The nanobody covers a patch of the bacterial large ribosomal subunit protein bL21 made of a strand with alternating polar and hydrophobic side chains, the leucine- and proline-bearing loop before it, and a short piece of strand near the N-terminus that runs into a glycine loop. All structures here are computed, and every statement about binding comes from a prediction rather than a measurement.

Target sequence: MYAVIKTGGKQYVVEPGQVLKVEKLNLPEGSSVEFEALMVRDDNGVKVGEEAKGVKVKATVVRHGKGKKIIVFKYKAKKHYQRKYGHRQHFTELQINEIVS

Starting nanobody: EVQLVESGGGLVQPGGSLRLSCAASGRTFSINYEAWYRQAPGKGRELVAGINREGTRVYADSVKGRFTISRDNAKNTLYLQMNSLRPEDTAVYYCAAITRPDIDWNNLLKGDMDYWGQGTLVTVSS

In silico complex, binder last:
């Protein structure tokens, strides 16, 4: 059984018991969060759109963090130089508790 | 530019249920976050539940599993379904909204909202 949720402008495939990183939710650790399911798949089939309405994904905020440092290159071809920036993506780690109807 | 009007408060016995409504009017398409707050006698106003444009919902620990926030976009109405009510849920309940950009859940936790309703009294008494 799994669902698709949308948070922070991004979509995620989730299943009960999963721990996943999402765009930062500025909520204290331990906070209860519920997401609308865009799609749900179980043993009986797939629900999408209107059929998925009322299906919720319950989660708990585990922690917040910064992702791996990524190097952002700014390259200006006319000047033949590179500029290098360190950048980290802030995330929230969620415990997916259950998918409920 | 947004007006919020609560209704549905009243007297209920412990274990009972109530459904609060918050009708929004004006520039409602600009609403980014909505929430229910409550203020018990002698206490500060606290966040009960919040919802954002993506349908993400958050709840205070004290109401988790008993209260459900929801929104009917066609009616521009926010709801709070309150089940298994307890005497400590007695408070004035307020609907609130944010239309400002660049806002996150921390603003809701602090009660930093753009618009407030007038409040509706919920009394849970044995």
């Amino acid at each position: 059984m799994y669902a698709v949720i949308k948070t922070g402008g991004k979509q995620y495939v989730v299943e009960p018991g999963q721990v996943l990183k999402v765009e930062k939710l500025n909520l204290p650790e331990g906070s209860s969060v519920e997401f609308e399911a865009l799609m749900v798949r179980d043993d009986n089939g797939v629900k999408v759109g209107e059929e998925a309405k009322g299906v919720k994904v319950k989660a708990t905020v585990v922690r917040h963090g910064k992702g791996k440092k990524i190097i952002v290159f700014k390259y200006k071809a006319k000047k033949h130089y590179q500029r290098k920036y360190g950048h980290r993506q802030h995330f929230t780690e969620l415990q997916i508790n259950e998918i409920v109807s | 530019e947004v007006q919020l009007v609560e209704s549905g408060g009243g007297l209920v016995q412990p274990g009972g249920s109530l459904r609060l409504s918050c009708a929004a009017s004006g520039r409602t398409f600009s609403i980014n976050y909505e929430a229910w707050y409550r203020q018990a006698p002698g206490k500060g106003r606290e966040l009960v539940a919040g919802i954002n444009r993506e349908g993400t919902r958050v709840y205070a620990d004290s109401v988790k599993g008993r209260f459900t926030i929801s929104r009917d976009n066609a009616k521009n109405t926010l709801y709070l379904q309150m089940n298994s009510l307890r005497p400590e849920d007695t408070a004035v309940y307020y609907c609130a909204a944010i239309t400002r950009p660049d806002i996150d859940w921390n603003n809701l936790l602090k009660g930093d909202m753009d618009y407030w309703g007038q409040g509706t009294l919920v009394t849970v008494s044995s």

Residues are numbered sequentially along each chain, not by an antibody scheme. In the starting model, the binder's CDR2 lies along the target strand from S32 to E36 and reaches across to target residues K6 through G9. CDR3 meets the target loop from L25 to P28, and the binder's framework residue K64 hydrogen bonds to target S32. Each variant makes one change to the parent, meaning the best design up to that point.

D104E, in CDR3, weakens predicted binding. The binder's aspartate rests against target N26 and hydrogen bonds to it, and the glutamate does the same. The longer side chain may be harder to hold in place, but the contacts themselves do not explain the loss. D104 stays.

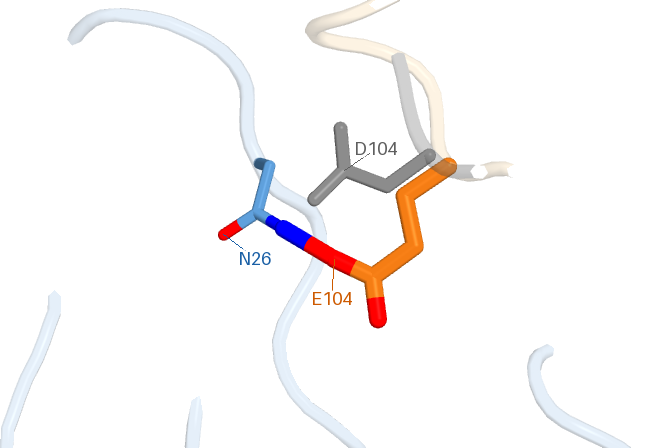
D104E is shown beside target N26, with the old side chain in gray, the new one in orange and the target in blue. These views use one predicted model apiece and draw its polar contacts as dashes; a bond that most other predictions lack is treated as absent in the text.

With T56I, in CDR2, predicted binding is about the same. Threonine lies against target F35, while isoleucine keeps that contact and also reaches target T7. Nearby, binder E54 loses its contact with target K6, so the gain and the loss may cancel. The parent keeps T56.

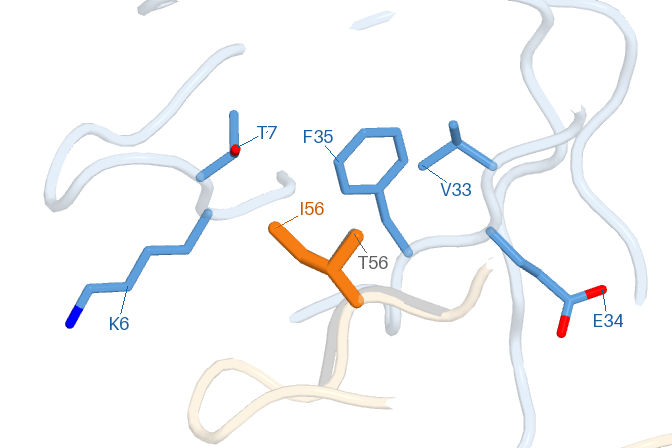
T56I is shown among target K6, T7, V33, E34 and F35.

V58R makes predicted binding far weaker. In the parent, this CDR2 valine sits against target L27 and V33, a hydrophobic spot between the loop and the strand. The arginine variant cannot be placed reliably on the target, plausibly because a long, charged side chain has neither room nor a polar partner there. V58 is retained.

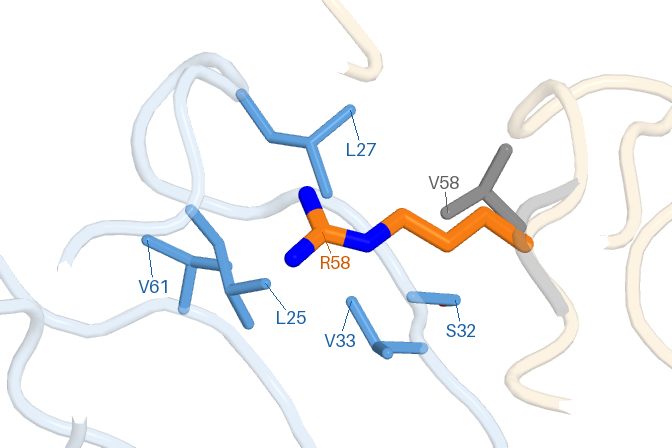
V58R is laid onto the parent's pose, with target L25, L27, S32, V33 and V61.

Predicted binding is also much weaker with E54D. The binder's CDR2 glutamate lies along target K6 and T7 and hydrogen bonds to the backbone of G8 and G9, whereas the aspartate variant yields no dependable model of the complex. The charge is the same but the side chain is one carbon shorter, which suggests that reach to the glycine loop matters. The change is dropped.

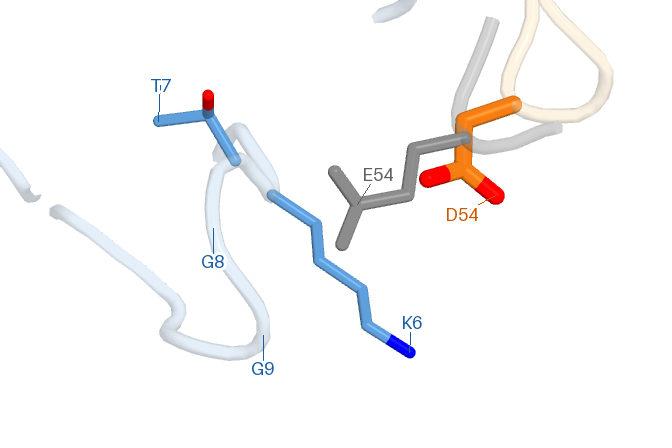
E54D is shown with target K6, T7, G8 and G9.

T56S brings a large loss in predicted binding. Serine keeps the hydroxyl of the threonine that touches target F35 but lacks its methyl group, and the binder's position becomes uncertain. Since isoleucine is tolerated here, nonpolar bulk against the aromatic residue appears to count for more than the hydroxyl. The threonine remains.

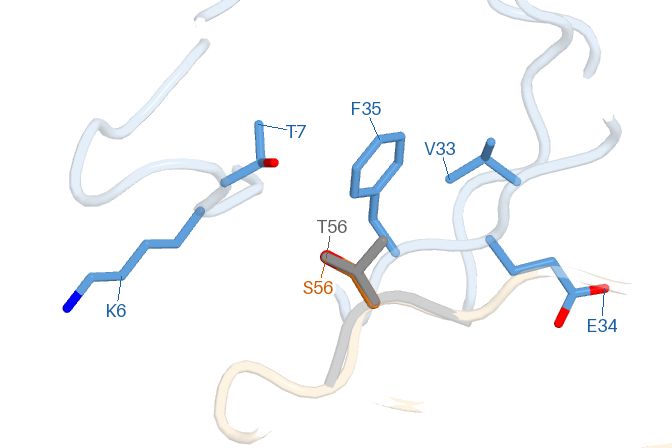
T56S is overlaid on the parent's pose, near target K6, T7, V33, E34 and F35.

In CDR3, L109G leaves predicted binding far weaker. The leucine leans on target P28, and with glycine no convincing bound arrangement emerges. Removing the side chain probably costs a hydrophobic contact with the proline ring and may also loosen the binder's loop. The parent is unchanged.

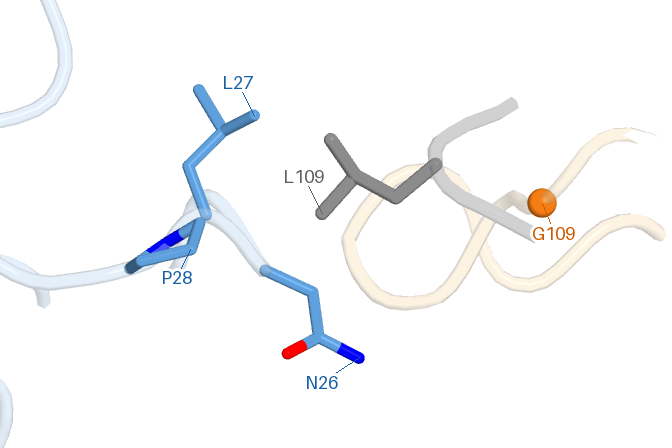
L109G is placed on the parent's pose beside target N26, L27 and P28.

The E54L variant is predicted to bind much more weakly and is set aside. Leucine could in principle offer a nonpolar surface to target K6 and T7, but its side chain cannot make the glutamate's hydrogen bonds to the G8 and G9 backbone. The model gives it no reliable placement, consistent with a need for a polar tip at this position.

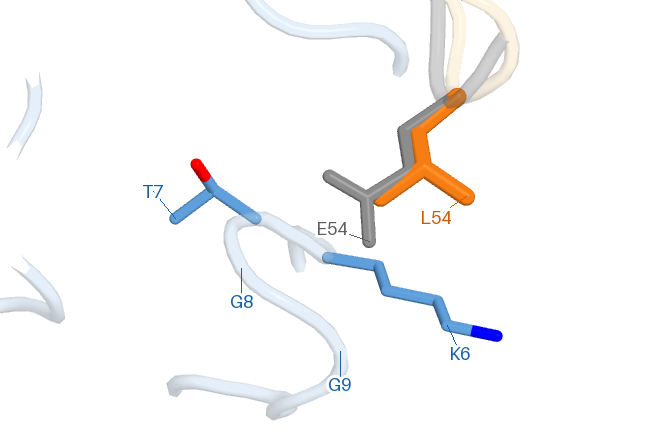
E54L is superimposed on the parent's pose, with target K6, T7, G8 and G9.

N106G strengthens predicted binding and becomes the parent. The CDR3 asparagine touches target N26 and also forms a backbone-to-backbone hydrogen bond with it. Glycine gives up the packing and keeps the hydrogen bond, which needs no side chain. Because glycine allows backbone angles that other residues find costly, it may let the loop make this bond with less strain.

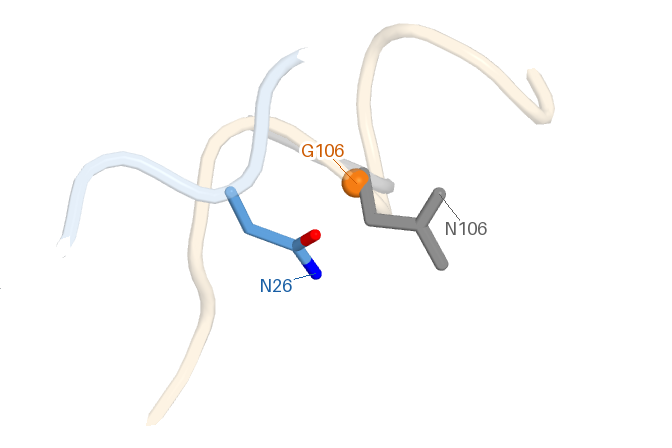
N106G is shown next to target N26.

Adding G55S, in CDR2, makes predicted binding stronger again, and the change is carried forward. The glycine only grazes target E34 and E36, whereas serine settles against E36 and hydrogen bonds to it. At the same time, binder R57 loses its salt bridge to E36. A small polar side chain close to this acidic residue seems to be worth more than the ion pair that is lost.

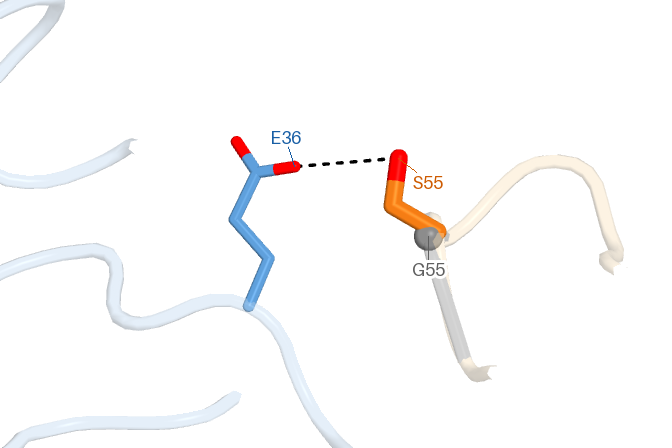
G55S is shown with target E36.

E54Q sharply weakens predicted binding. Glutamine is nearly the same size as glutamate, yet it loses the contacts with target K6 through G9 and merely brushes target E36. A backbone hydrogen bond between binder Y59 and target S32, present at the start but absent in this parent, returns without making up the difference. The likely reason is that the glycine loop favors a charged carboxylate, a good acceptor for backbone NH groups, over a neutral amide. E54 stays.

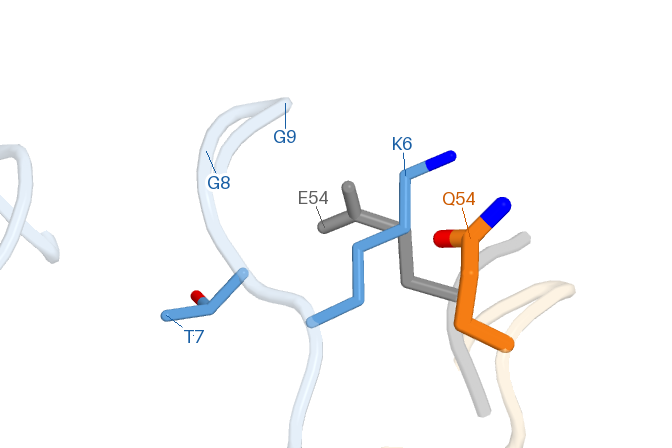
E54Q is drawn alongside target K6, T7, G8 and G9.

I103G gives stronger predicted binding and joins N106G and G55S in the parent. Neither isoleucine nor glycine at this CDR3 position makes a lasting contact with the target, so the contacts do not account for the gain. An indirect effect on the shape of the loop is possible, since the neighboring binder residues D104 and W105 both touch the target.

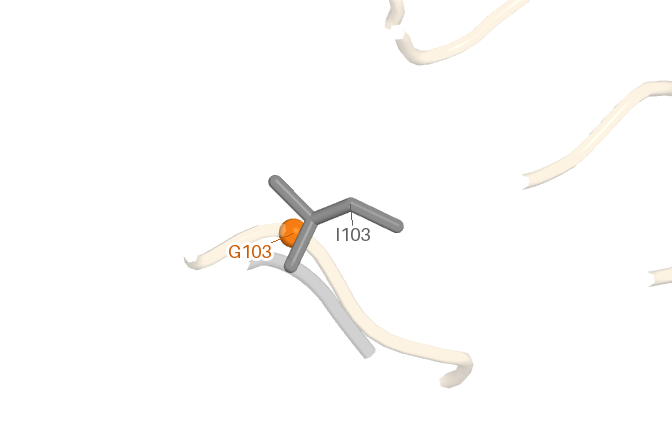
I103G is shown with no target residue near enough to be drawn.

With L109D, predicted binding is far weaker. In this parent the leucine covers target L27 and P28, while aspartate finds no stable partner. The loss spreads along CDR3, as binder D104 and G106 both lose their hydrogen bonds to target N26 and D104 no longer rests against it. A charge facing this hydrophobic surface probably shifts the loop away from the target. The leucine is kept.

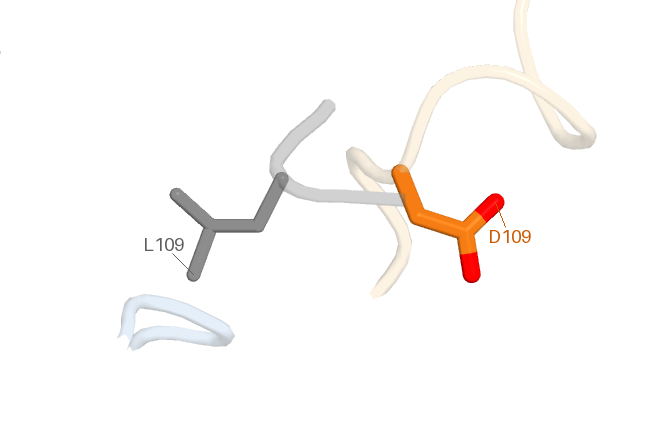
L109D is shown with the parent laid onto the variant's pose and no target residue close enough to draw.

R57H, in CDR2, lowers predicted binding strength and is not adopted. Histidine preserves the arginine's backbone hydrogen bond with target E34 and adds a contact with target K56. Binder S55 also regains its hydrogen bond to target E36, which the current parent lacks. However, binder V58 comes away from target V33, and that hydrophobic contact may matter more than the additions.

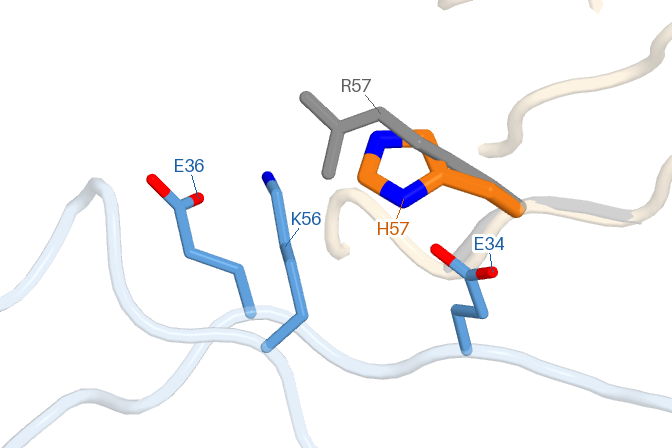
R57H is shown with target E34, E36 and K56.

S55G, a return to the starting residue, weakens predicted binding. The parent's serine sits against target E36, while glycine makes only glancing contact with E34 and E36. This agrees with the G55S result and suggests that serine is useful even where its hydrogen bond is not modelled. S55 remains.

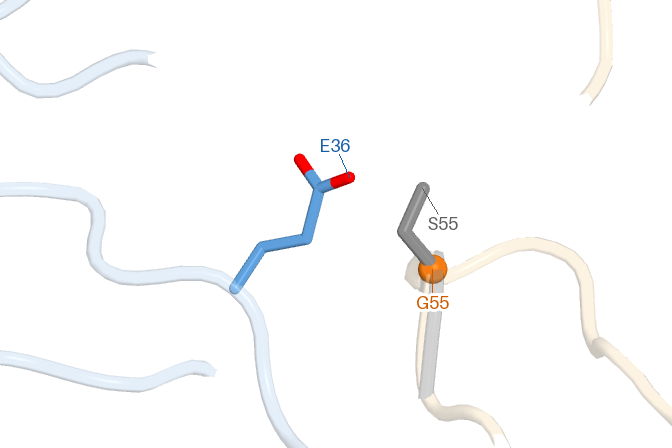
S55G is drawn beside target E36.

Predicted binding falls steeply with E54W. Tryptophan loses the glutamate's hydrogen bonds to target G8 and G9 and only skims target K6 and E36, and binder V58 loses contact with target V33. The large ring apparently cannot stand in for a carboxylate and may disturb the rest of CDR2. The parent keeps its glutamate.

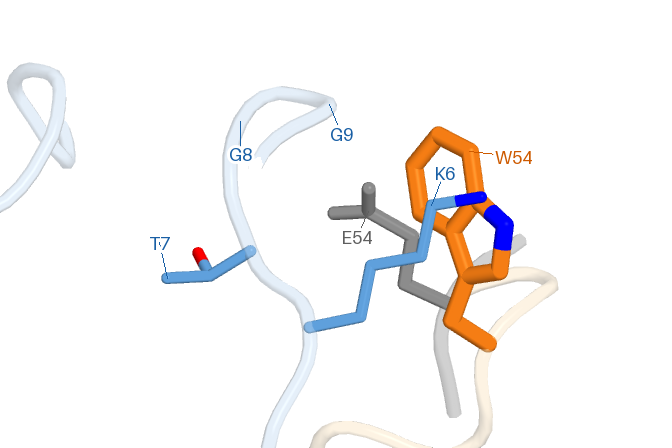
E54W is shown near target K6, T7, G8 and G9.

L109V leaves predicted binding essentially level. The shorter valine still meets target P28 but no longer reaches L27. Set beside the glycine and aspartate variants, this suggests that a hydrophobic contact with the proline is the main requirement here. With no clear gain, L109 stays.

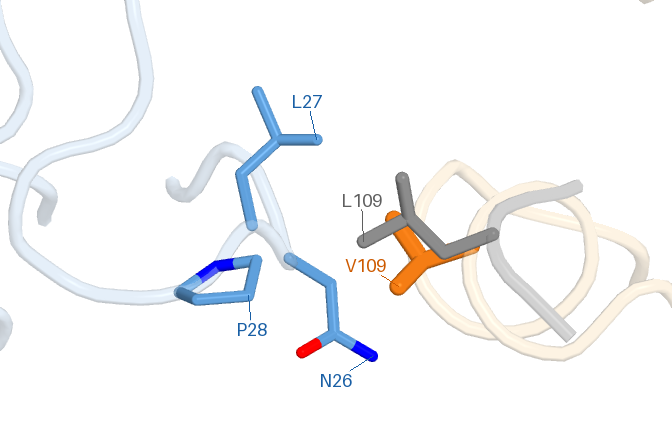
L109V is shown with target N26, L27 and P28.

The best design overall carries G55S, I103G and N106G. Its predicted binding is far stronger than that of the starting nanobody, and its interface is modelled with confidence.

Final nanobody: EVQLVESGGGLVQPGGSLRLSCAASGRTFSINYEAWYRQAPGKGRELVAGINRESTRVYADSVKGRFTISRDNAKNTLYLQMNSLRPEDTAVYYCAAITRPDGDWGNLLKGDMDYWGQGTLVTVSS

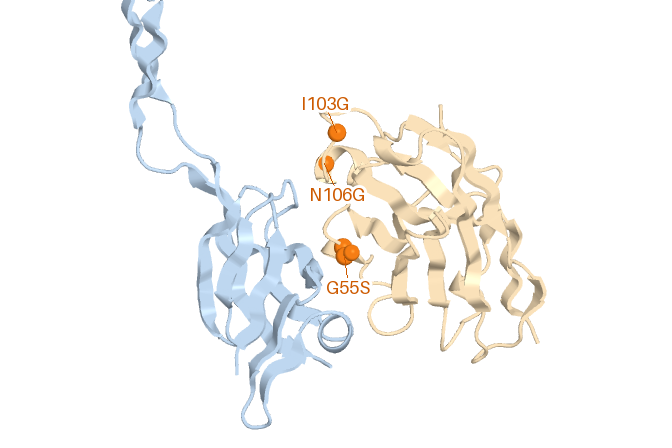
The whole final complex is shown with the target in pale blue, the binder in pale orange and the changes G55S, I103G and N106G as orange spheres.

On this target, the predictions favor a binder that holds the glycine loop and the strand with CDR2 while CDR3 covers the loop around target N26. The clearest preference is for glutamate at binder position 54, apparently because it has both the length and the charge to engage the backbone of target G8 and G9. Serine is preferred to glycine at 55, beside target E36, and threonine or isoleucine suits 56, against target F35. Arginine does better than histidine at 57, where the backbone pairs with target E34, and valine at 58 fits the hydrophobic spot formed by target L27 and V33.

In CDR3, the predictions favor glycine at 103 and 106, aspartate over glutamate at 104, and leucine or valine at 109 against target P28. Binder W105 lies on target L25 through L27 and binder K64 bonds to target S32, though no variant tests either. The changes to avoid, each with a large predicted cost, are shortening or neutralizing E54, trimming away nonpolar bulk at 56 or the whole side chain at 109, and putting a charged residue at 58 or 109.